# Substitutions in a minibinder against a Rhynchospora pentatricopeptide repeat protein

The target was a pentatricopeptide repeat-containing protein from Rhynchospora.

Target sequence: MIDRGFKPDEVTYGSMMDSMCKQGQTKEAEKLLGLMVRRGIKPGVVSYRFLLHGYANDGNLAGVMSILDRMQLDSVAPDYRTYTSLIVAFGKNRMVDNAVCVLKRMKQEGVKPDLSAYSPILKLLLQMGRFDDARDLLDQAVGKR

Starting binder sequence: SLAEPMEGLTPKEKRARRRQNAIRLIPMVDAYMEILEIDIKEIQDNLDPGDKDALQDLADLQGNLKEFKEEKAEFEKHL

Here is the predicted structure of the unmutated complex.
Amino acid sequence: MIDRGFKPDEVTYGSMMDSMCKQGQTKEAEKLLGLMVRRGIKPGVVSYRFLLHGYANDGNLAGVMSILDRMQLDSVAPDYRTYTSLIVAFGKNRMVDNAVCVLKRMKQEGVKPDLSAYSPILKLLLQMGRFDDARDLLDQAVGKR
Amino acid sequence: SLAEPMEGLTPKEKRARRRQNAIRLIPMVDAYMEILEIDIKEIQDNLDPGDKDALQDLADLQGNLKEFKEEKAEFEKHL
């Protein structure tokens, strides 16, 4: 795609990253983000979201947390829909403890969880028989109201 | 603890444990479902049909409520 008369922009890099993440190549897509930055193109929230969802779908909590840290350093704040989608993605992988970690990060960043964030975790805890954990989380969700 | 391990229990002890879990957890699930129902009604009462985000939120909450009703029904089998 790149020739001497064409210089990729954020949209071009984003499309390549999205394609790589959908193919399970999220680490390679992250390297492309690094190249984007080195070429003076500031990543937008959409580019970070591709990586976040790629890592979450791969079940990679460390990757998700790394990108969240990067976003904080770049002053690009995820919204509640972004955090909730990560919680849902780990929930679909039945990685309830990873989903709890994302919920905790959401609160630490000052983004108030709603029932869309709590429900996927509660459902899994109940289905897994982790009733003490479910009770603690129910108390949090009810008390927030 | 609301839940104790099932490993090593006799069939009778397992039934008693499942009943105890159901008795303790059903009221909590009911409280959470009541909050879901309040939020669903609030969205429905203020719904702009062109607001696709609100429509998606409503669908998600309704799906969650259905799933918790199913979980409650499973607990109720042990009473």

All structures and effects on binding described here were computed, and none was measured by experiment.

## 1. p.Ile35Leu

The p.Ile35Leu mutant was predicted to bind far more tightly than the starting design. In binder helix 1, Ile35 had rested against target Leu115, Val142 and Arg145, and leucine kept only Val142 and Arg145. The contacts did not explain the gain, although leucine, which branches farther from the backbone, generally suits helices better. The substitution was carried forward.

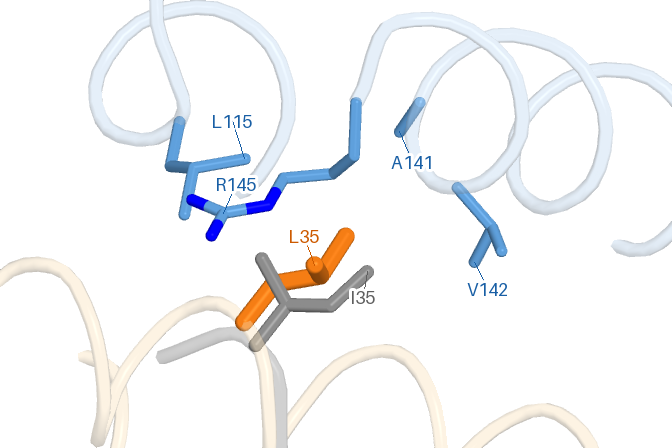
The p.Ile35Leu site, with the old side chain gray, the new one orange, and target Leu115, Ala141, Val142 and Arg145 blue. Dashes in these pictures mark polar contacts in a single prediction; some don't hold up in repeat predictions, and the text doesn't count them.

## 2. p.Leu2His

Upon p.Leu2His, the modelled complex formed about as readily as with the best design so far. In the binder's N-terminal loop, Leu2 had lain against target Phe131 and Arg135, whereas histidine only grazed Arg130. Binder Ser1 lost its hydrogen bond to target Asp132, but new contacts elsewhere may have compensated. Leu2 was retained.

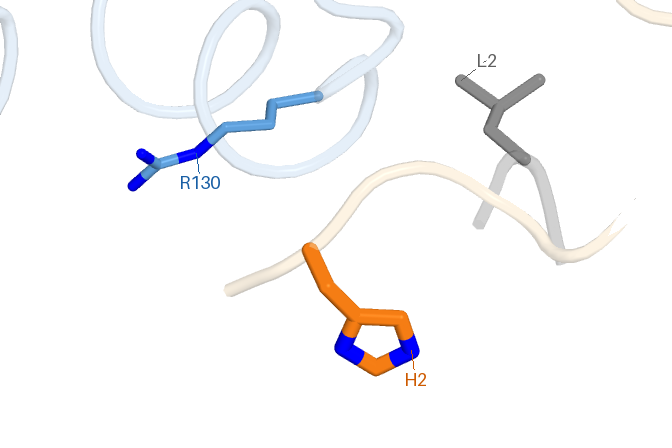
Overlay for p.Leu2His, with the old binder on the new pose near target Arg130.

## 3. p.Met28Trp

Predicted binding strength for p.Met28Trp seemed level with the best design so far. Tryptophan preserved this helix 1 position's contacts with target Arg135 and Leu138 and also reached Asp139. The site apparently accommodated a larger hydrophobic group without rewarding it, and Met28 stayed.

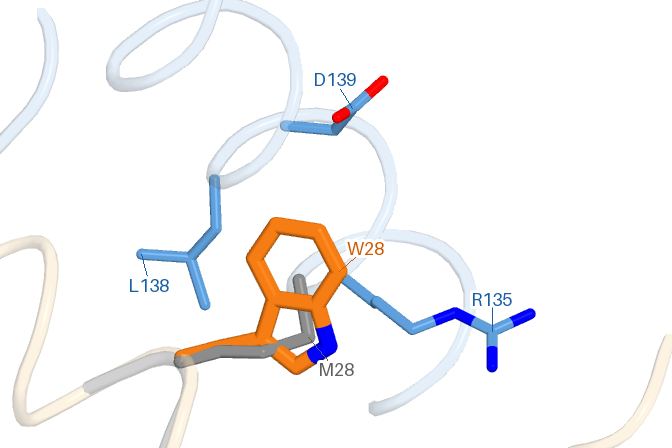
The p.Met28Trp site beside target Arg135, Leu138 and Asp139.

## 4. p.Asp39Trp

The binder bearing p.Asp39Trp was predicted to engage the target far less tightly than the best design so far. Asp39, in helix 1, had touched target Leu115 and formed a salt bridge with Arg145. The mutant could not be placed reliably, so its contacts were unknown. Replacing a charge partner with a bulky neutral ring was a plausible cause.

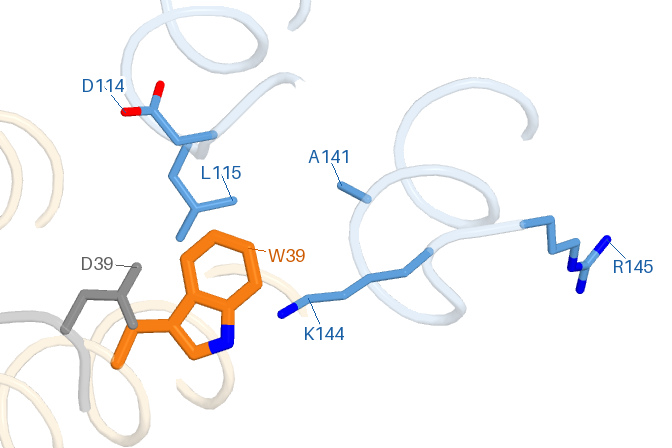
The p.Asp39Trp site with target Asp114, Leu115, Ala141, Lys144 and Arg145.

## 5. p.Tyr32Met

With p.Tyr32Met, computed binding worsened greatly relative to the best design so far. From binder helix 1, Tyr32 had nestled among target Leu115, Tyr118, Leu122, Leu138 and Ala141, hydrogen bonding to Ser119 and to the backbone of Leu115 and Ser119. No dependable arrangement emerged for the mutant, suggesting that a flexible hydrophobic chain could not replace the ring and its hydroxyl.

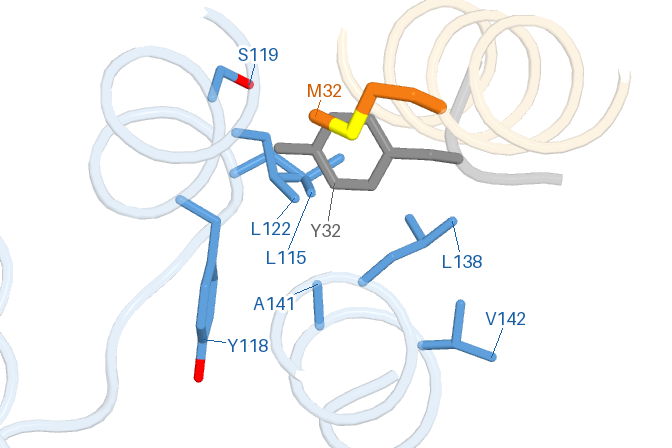
The p.Tyr32Met site among target Leu115, Tyr118, Ser119, Leu122 and Leu138.

## 6. p.Asp53Asn

The p.Asp53Asn mutant was expected to bind about as tightly as the best design so far. At this position in binder helix 2, aspartate and its neutral amide both leaned on target Arg81, so the charge seemed dispensable. Asp53 was kept.

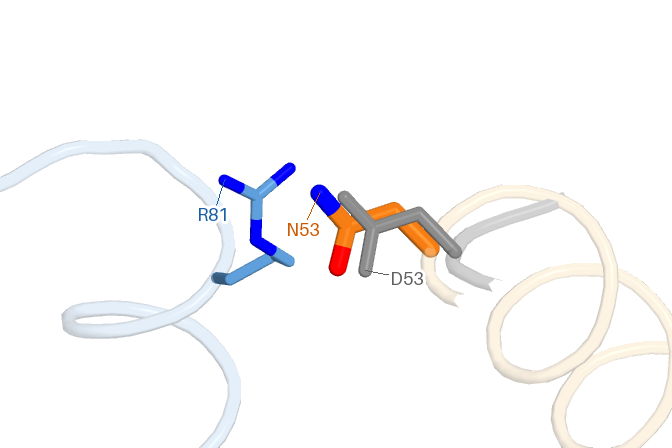
The p.Asp53Asn site next to target Arg81.

## 7. p.Leu2Asn

Upon p.Leu2Asn, the complex was predicted to form about as readily as with the best design so far. The binder loop traded leucine's contacts with target Phe131 and Arg135 for a hydrogen bond to Asp133, and binder Ser1 again let go of target Asp132. Position 2 appeared tolerant of polar residues, but the substitution was not adopted.

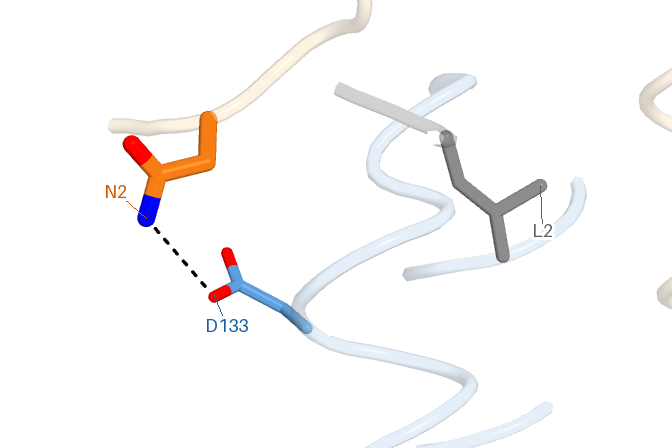
Overlay for p.Leu2Asn, with the old binder on the new pose near target Asp133.

## 8. p.Leu35Tyr

Computed binding strength for p.Leu35Tyr was far lower than for the best design so far. Tyrosine kept leucine's contact with target Val142 but lost Arg145, while binder Tyr32 exchanged packing against target Tyr118 for Ser119. The new ring was probably too bulky here and may have unsettled its neighbor.

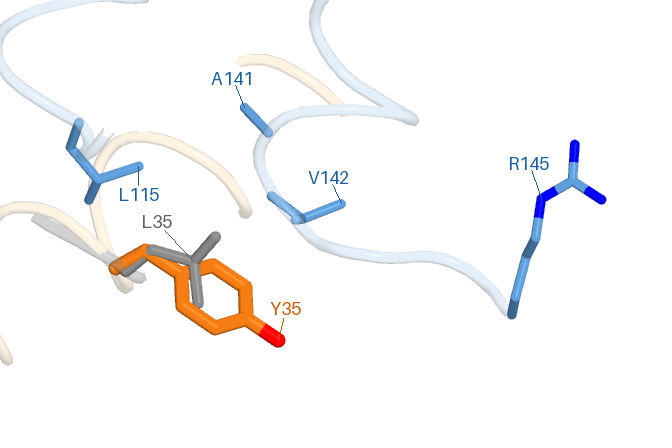
The p.Leu35Tyr site facing target Leu115, Ala141, Val142 and Arg145.

## 9. p.Tyr32His

The binder bearing p.Tyr32His was modelled as engaging the target less tightly than the best design so far. Histidine still hydrogen bonded to target Ser119 and touched Leu122 and Leu138, but lost the backbone hydrogen bonds and the contacts with Leu115, Tyr118 and Ala141. Binder Phe68 and Phe75 also parted from target Leu126. The shorter polar ring seemed to do only part of tyrosine's job.

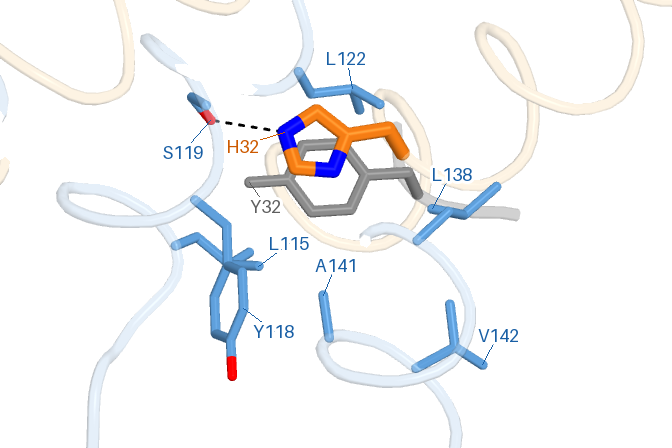
The p.Tyr32His site among target Leu115, Tyr118, Ser119, Leu122 and Leu138.

## 10. p.Leu35Asn

With p.Leu35Asn, predicted binding worsened relative to the best design so far. Leucine had sat against target Val142 and Arg145, whereas asparagine merely brushed Leu115 and Val142. A polar amide was probably a poor match for this largely hydrophobic patch.

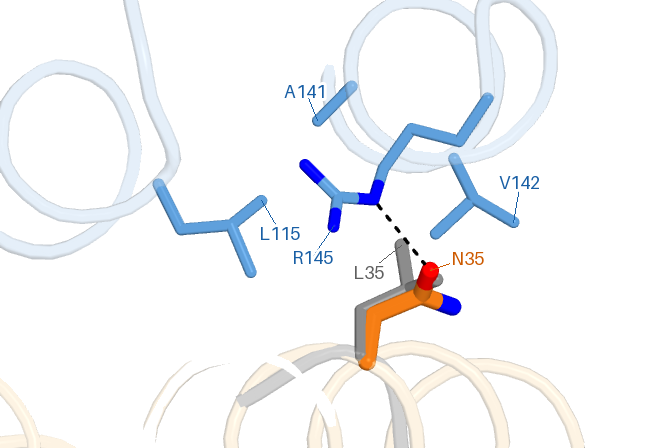
The p.Leu35Asn site facing target Leu115, Ala141, Val142 and Arg145.

## 11. p.Ser1Asn

The p.Ser1Asn mutant was predicted to bind about as tightly as the best design so far. Serine at the binder's N-terminus had hydrogen bonded to target Asp132, and asparagine found no lasting partner. That bond therefore seemed to contribute little. Ser1 remained.

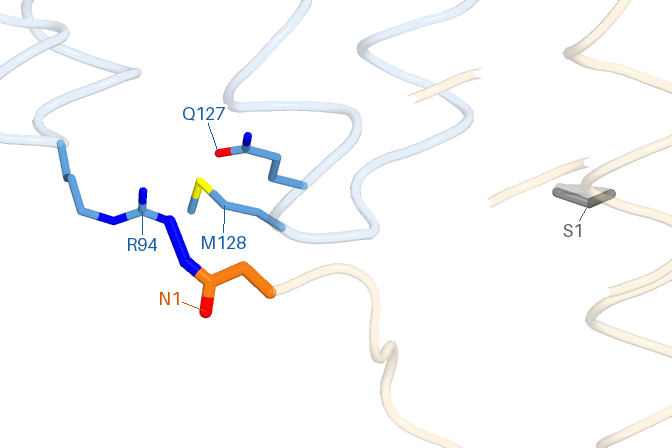
Overlay for p.Ser1Asn, with the old binder on the new pose and target Arg94, Gln127 and Met128.

## 12. p.Ala31Pro

Upon p.Ala31Pro, the modelled complex formed far less readily than with the best design so far. Alanine's contact with target Val142 faded, and binder Ser1, Leu2 and Phe68 lost contacts, although Asp57 gained a hydrogen bond to target Tyr80. Proline lacks the backbone amide hydrogen that a helix needs, so it probably distorted helix 1 beside Tyr32.

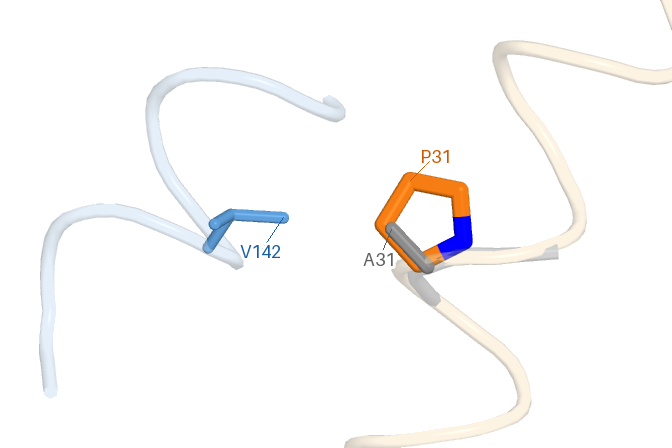
The p.Ala31Pro site beside target Val142.

## 13. p.Tyr32Ala

Predicted binding strength for p.Tyr32Ala fell far below that of the best design so far, and the mutant's placement on the target was uncertain. A methyl group presumably could neither fill the space between target Leu115, Leu122 and Leu138 nor replace tyrosine's hydrogen bonding to Ser119.

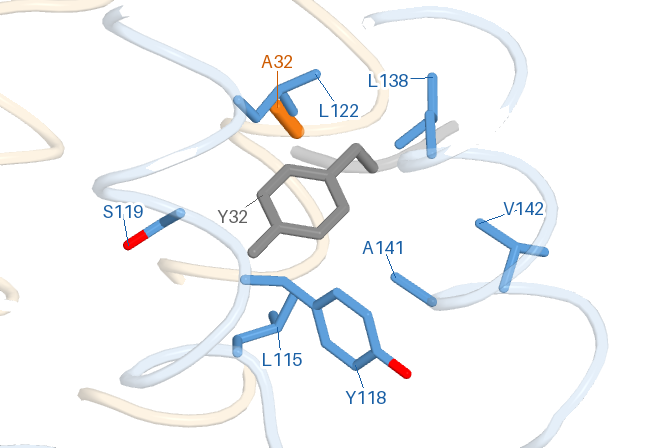
The p.Tyr32Ala site among target Leu115, Tyr118, Ser119, Leu122 and Leu138.

## 14. p.Glu71Arg

The binder bearing p.Glu71Arg was expected to engage the target about as tightly as the best design so far. In helix 2, Glu71 had touched target Gln127 and hydrogen bonded to it. Arginine lost that bond but lay along both Leu126 and Gln127, while binder Asn64 switched its hydrogen bond from target Ser119 to Lys123. Gains and losses apparently balanced, and arginine was not adopted.

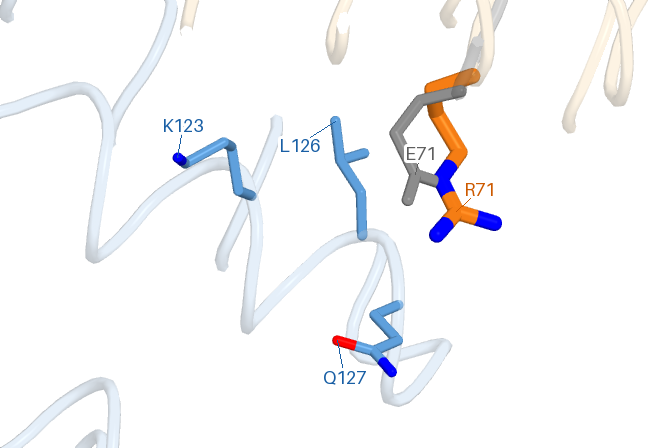
The p.Glu71Arg site with target Lys123, Leu126 and Gln127.

## 15. p.Glu71Leu

With p.Glu71Leu, computed binding improved greatly over the best design so far. Leucine gave up the hydrogen bond and settled against target Leu126 and Gln127. Binder Leu25 also reached Leu126, and binder Arg24 gained contact with target Phe131 and a salt bridge to Asp132. A more continuous hydrophobic surface around Leu126 may have outweighed the losses, which included the salt bridge from binder Glu67 to target Lys123. The substitution was carried forward alongside p.Ile35Leu.

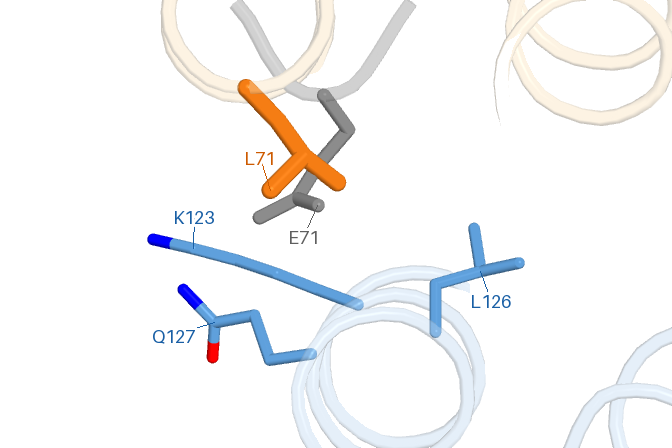
The p.Glu71Leu site with target Lys123, Leu126 and Gln127.

## 16. p.Leu35Thr

The p.Leu35Thr mutant was predicted to bind less tightly than the best design so far, in which Leu35 now met target Ala141, Val142 and Arg145. Threonine touched Leu115 and Val142 instead. Being smaller, more polar and, like isoleucine, branched near the backbone, it probably suited both the patch and the helix less well.

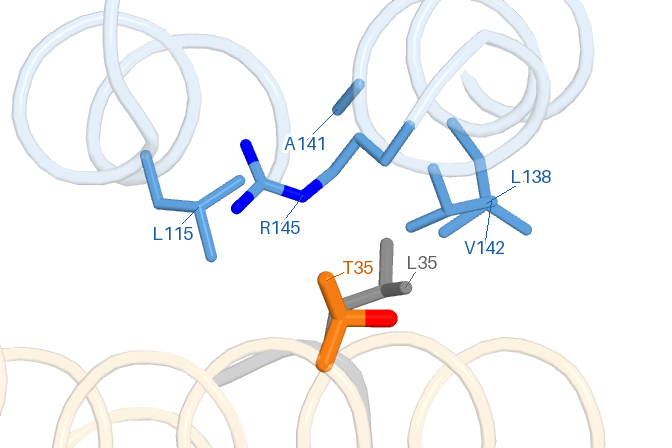
The p.Leu35Thr site facing target Leu115, Leu138, Ala141, Val142 and Arg145.

## 17. p.Leu71Ala

Upon p.Leu71Ala, the modelled complex formed less readily than with the best design so far. Alanine lost target Gln127 and scarcely reached Leu126, from which binder Leu25 and Met28 also withdrew. Despite new contacts elsewhere, the side chain seemed too short to hold this hydrophobic cluster together.

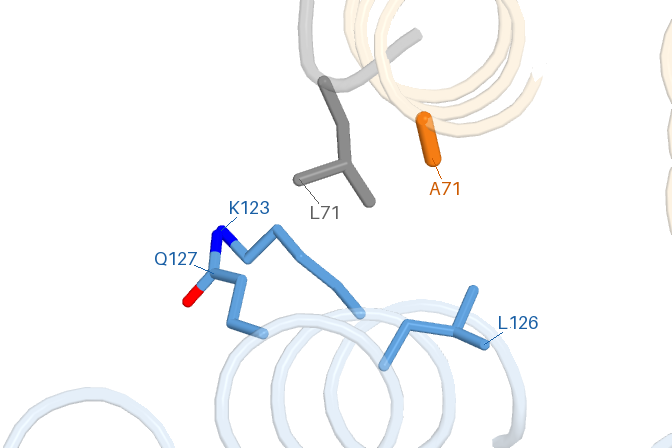
The p.Leu71Ala site with target Lys123, Leu126 and Gln127.

## 18. p.Leu71His

Predicted binding strength for p.Leu71His was lower than for the best design so far. Like leucine, histidine touched target Leu126 and Gln127, yet binder Leu25 and Met28 lost Leu126, and binder Arg24 lost target Phe131. As with arginine, reaching the site seemed insufficient without leucine's shape and nonpolar character.

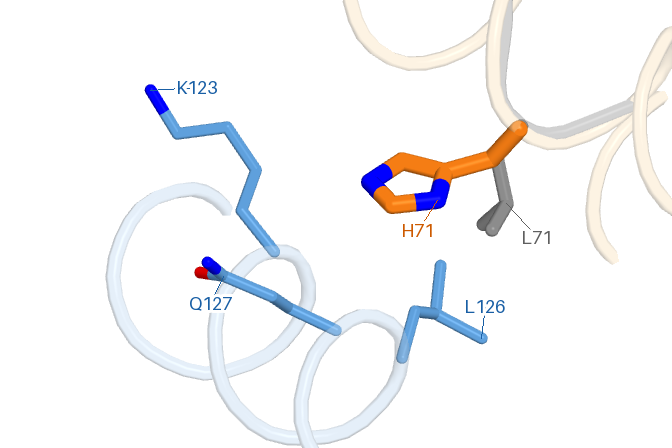
Overlay for p.Leu71His, with the old binder on the new pose near target Lys123, Leu126 and Gln127.

## What the predictions favored

The best design overall was p.Ile35Leu + p.Glu71Leu, which had a confidently modelled interface and was predicted to bind far more tightly than the start.

Final binder sequence: SLAEPMEGLTPKEKRARRRQNAIRLIPMVDAYMELLEIDIKEIQDNLDPGDKDALQDLADLQGNLKEFKELKAEFEKHL

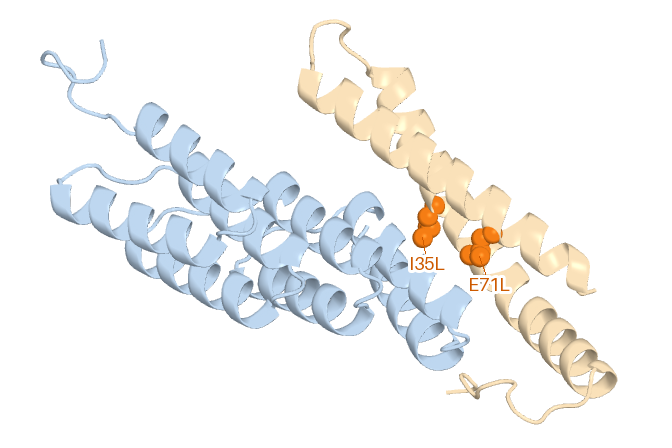
The final complex, with the target pale blue, the binder pale orange, and the p.Ile35Leu + p.Glu71Leu side chains as orange spheres.

In binder helix 1, the predictions favored tyrosine at position 32, combining hydrophobic packing with hydrogen bonds around target Ser119. They also favored leucine at 35 against target Val142, and aspartate at 39 opposite target Arg145, although only tryptophan was compared there. In helix 2, they favored leucine at 71 against target Leu126. Binder positions 1, 2, 28 and 53 tolerated the substitutions tried without benefit.

The predictions argued against replacing Tyr32, placing a bulky, polar or β-branched residue at 35, or putting a large neutral ring at 39. They likewise disfavored a very small, polar or charged side chain at 71, and proline within the helix at 31.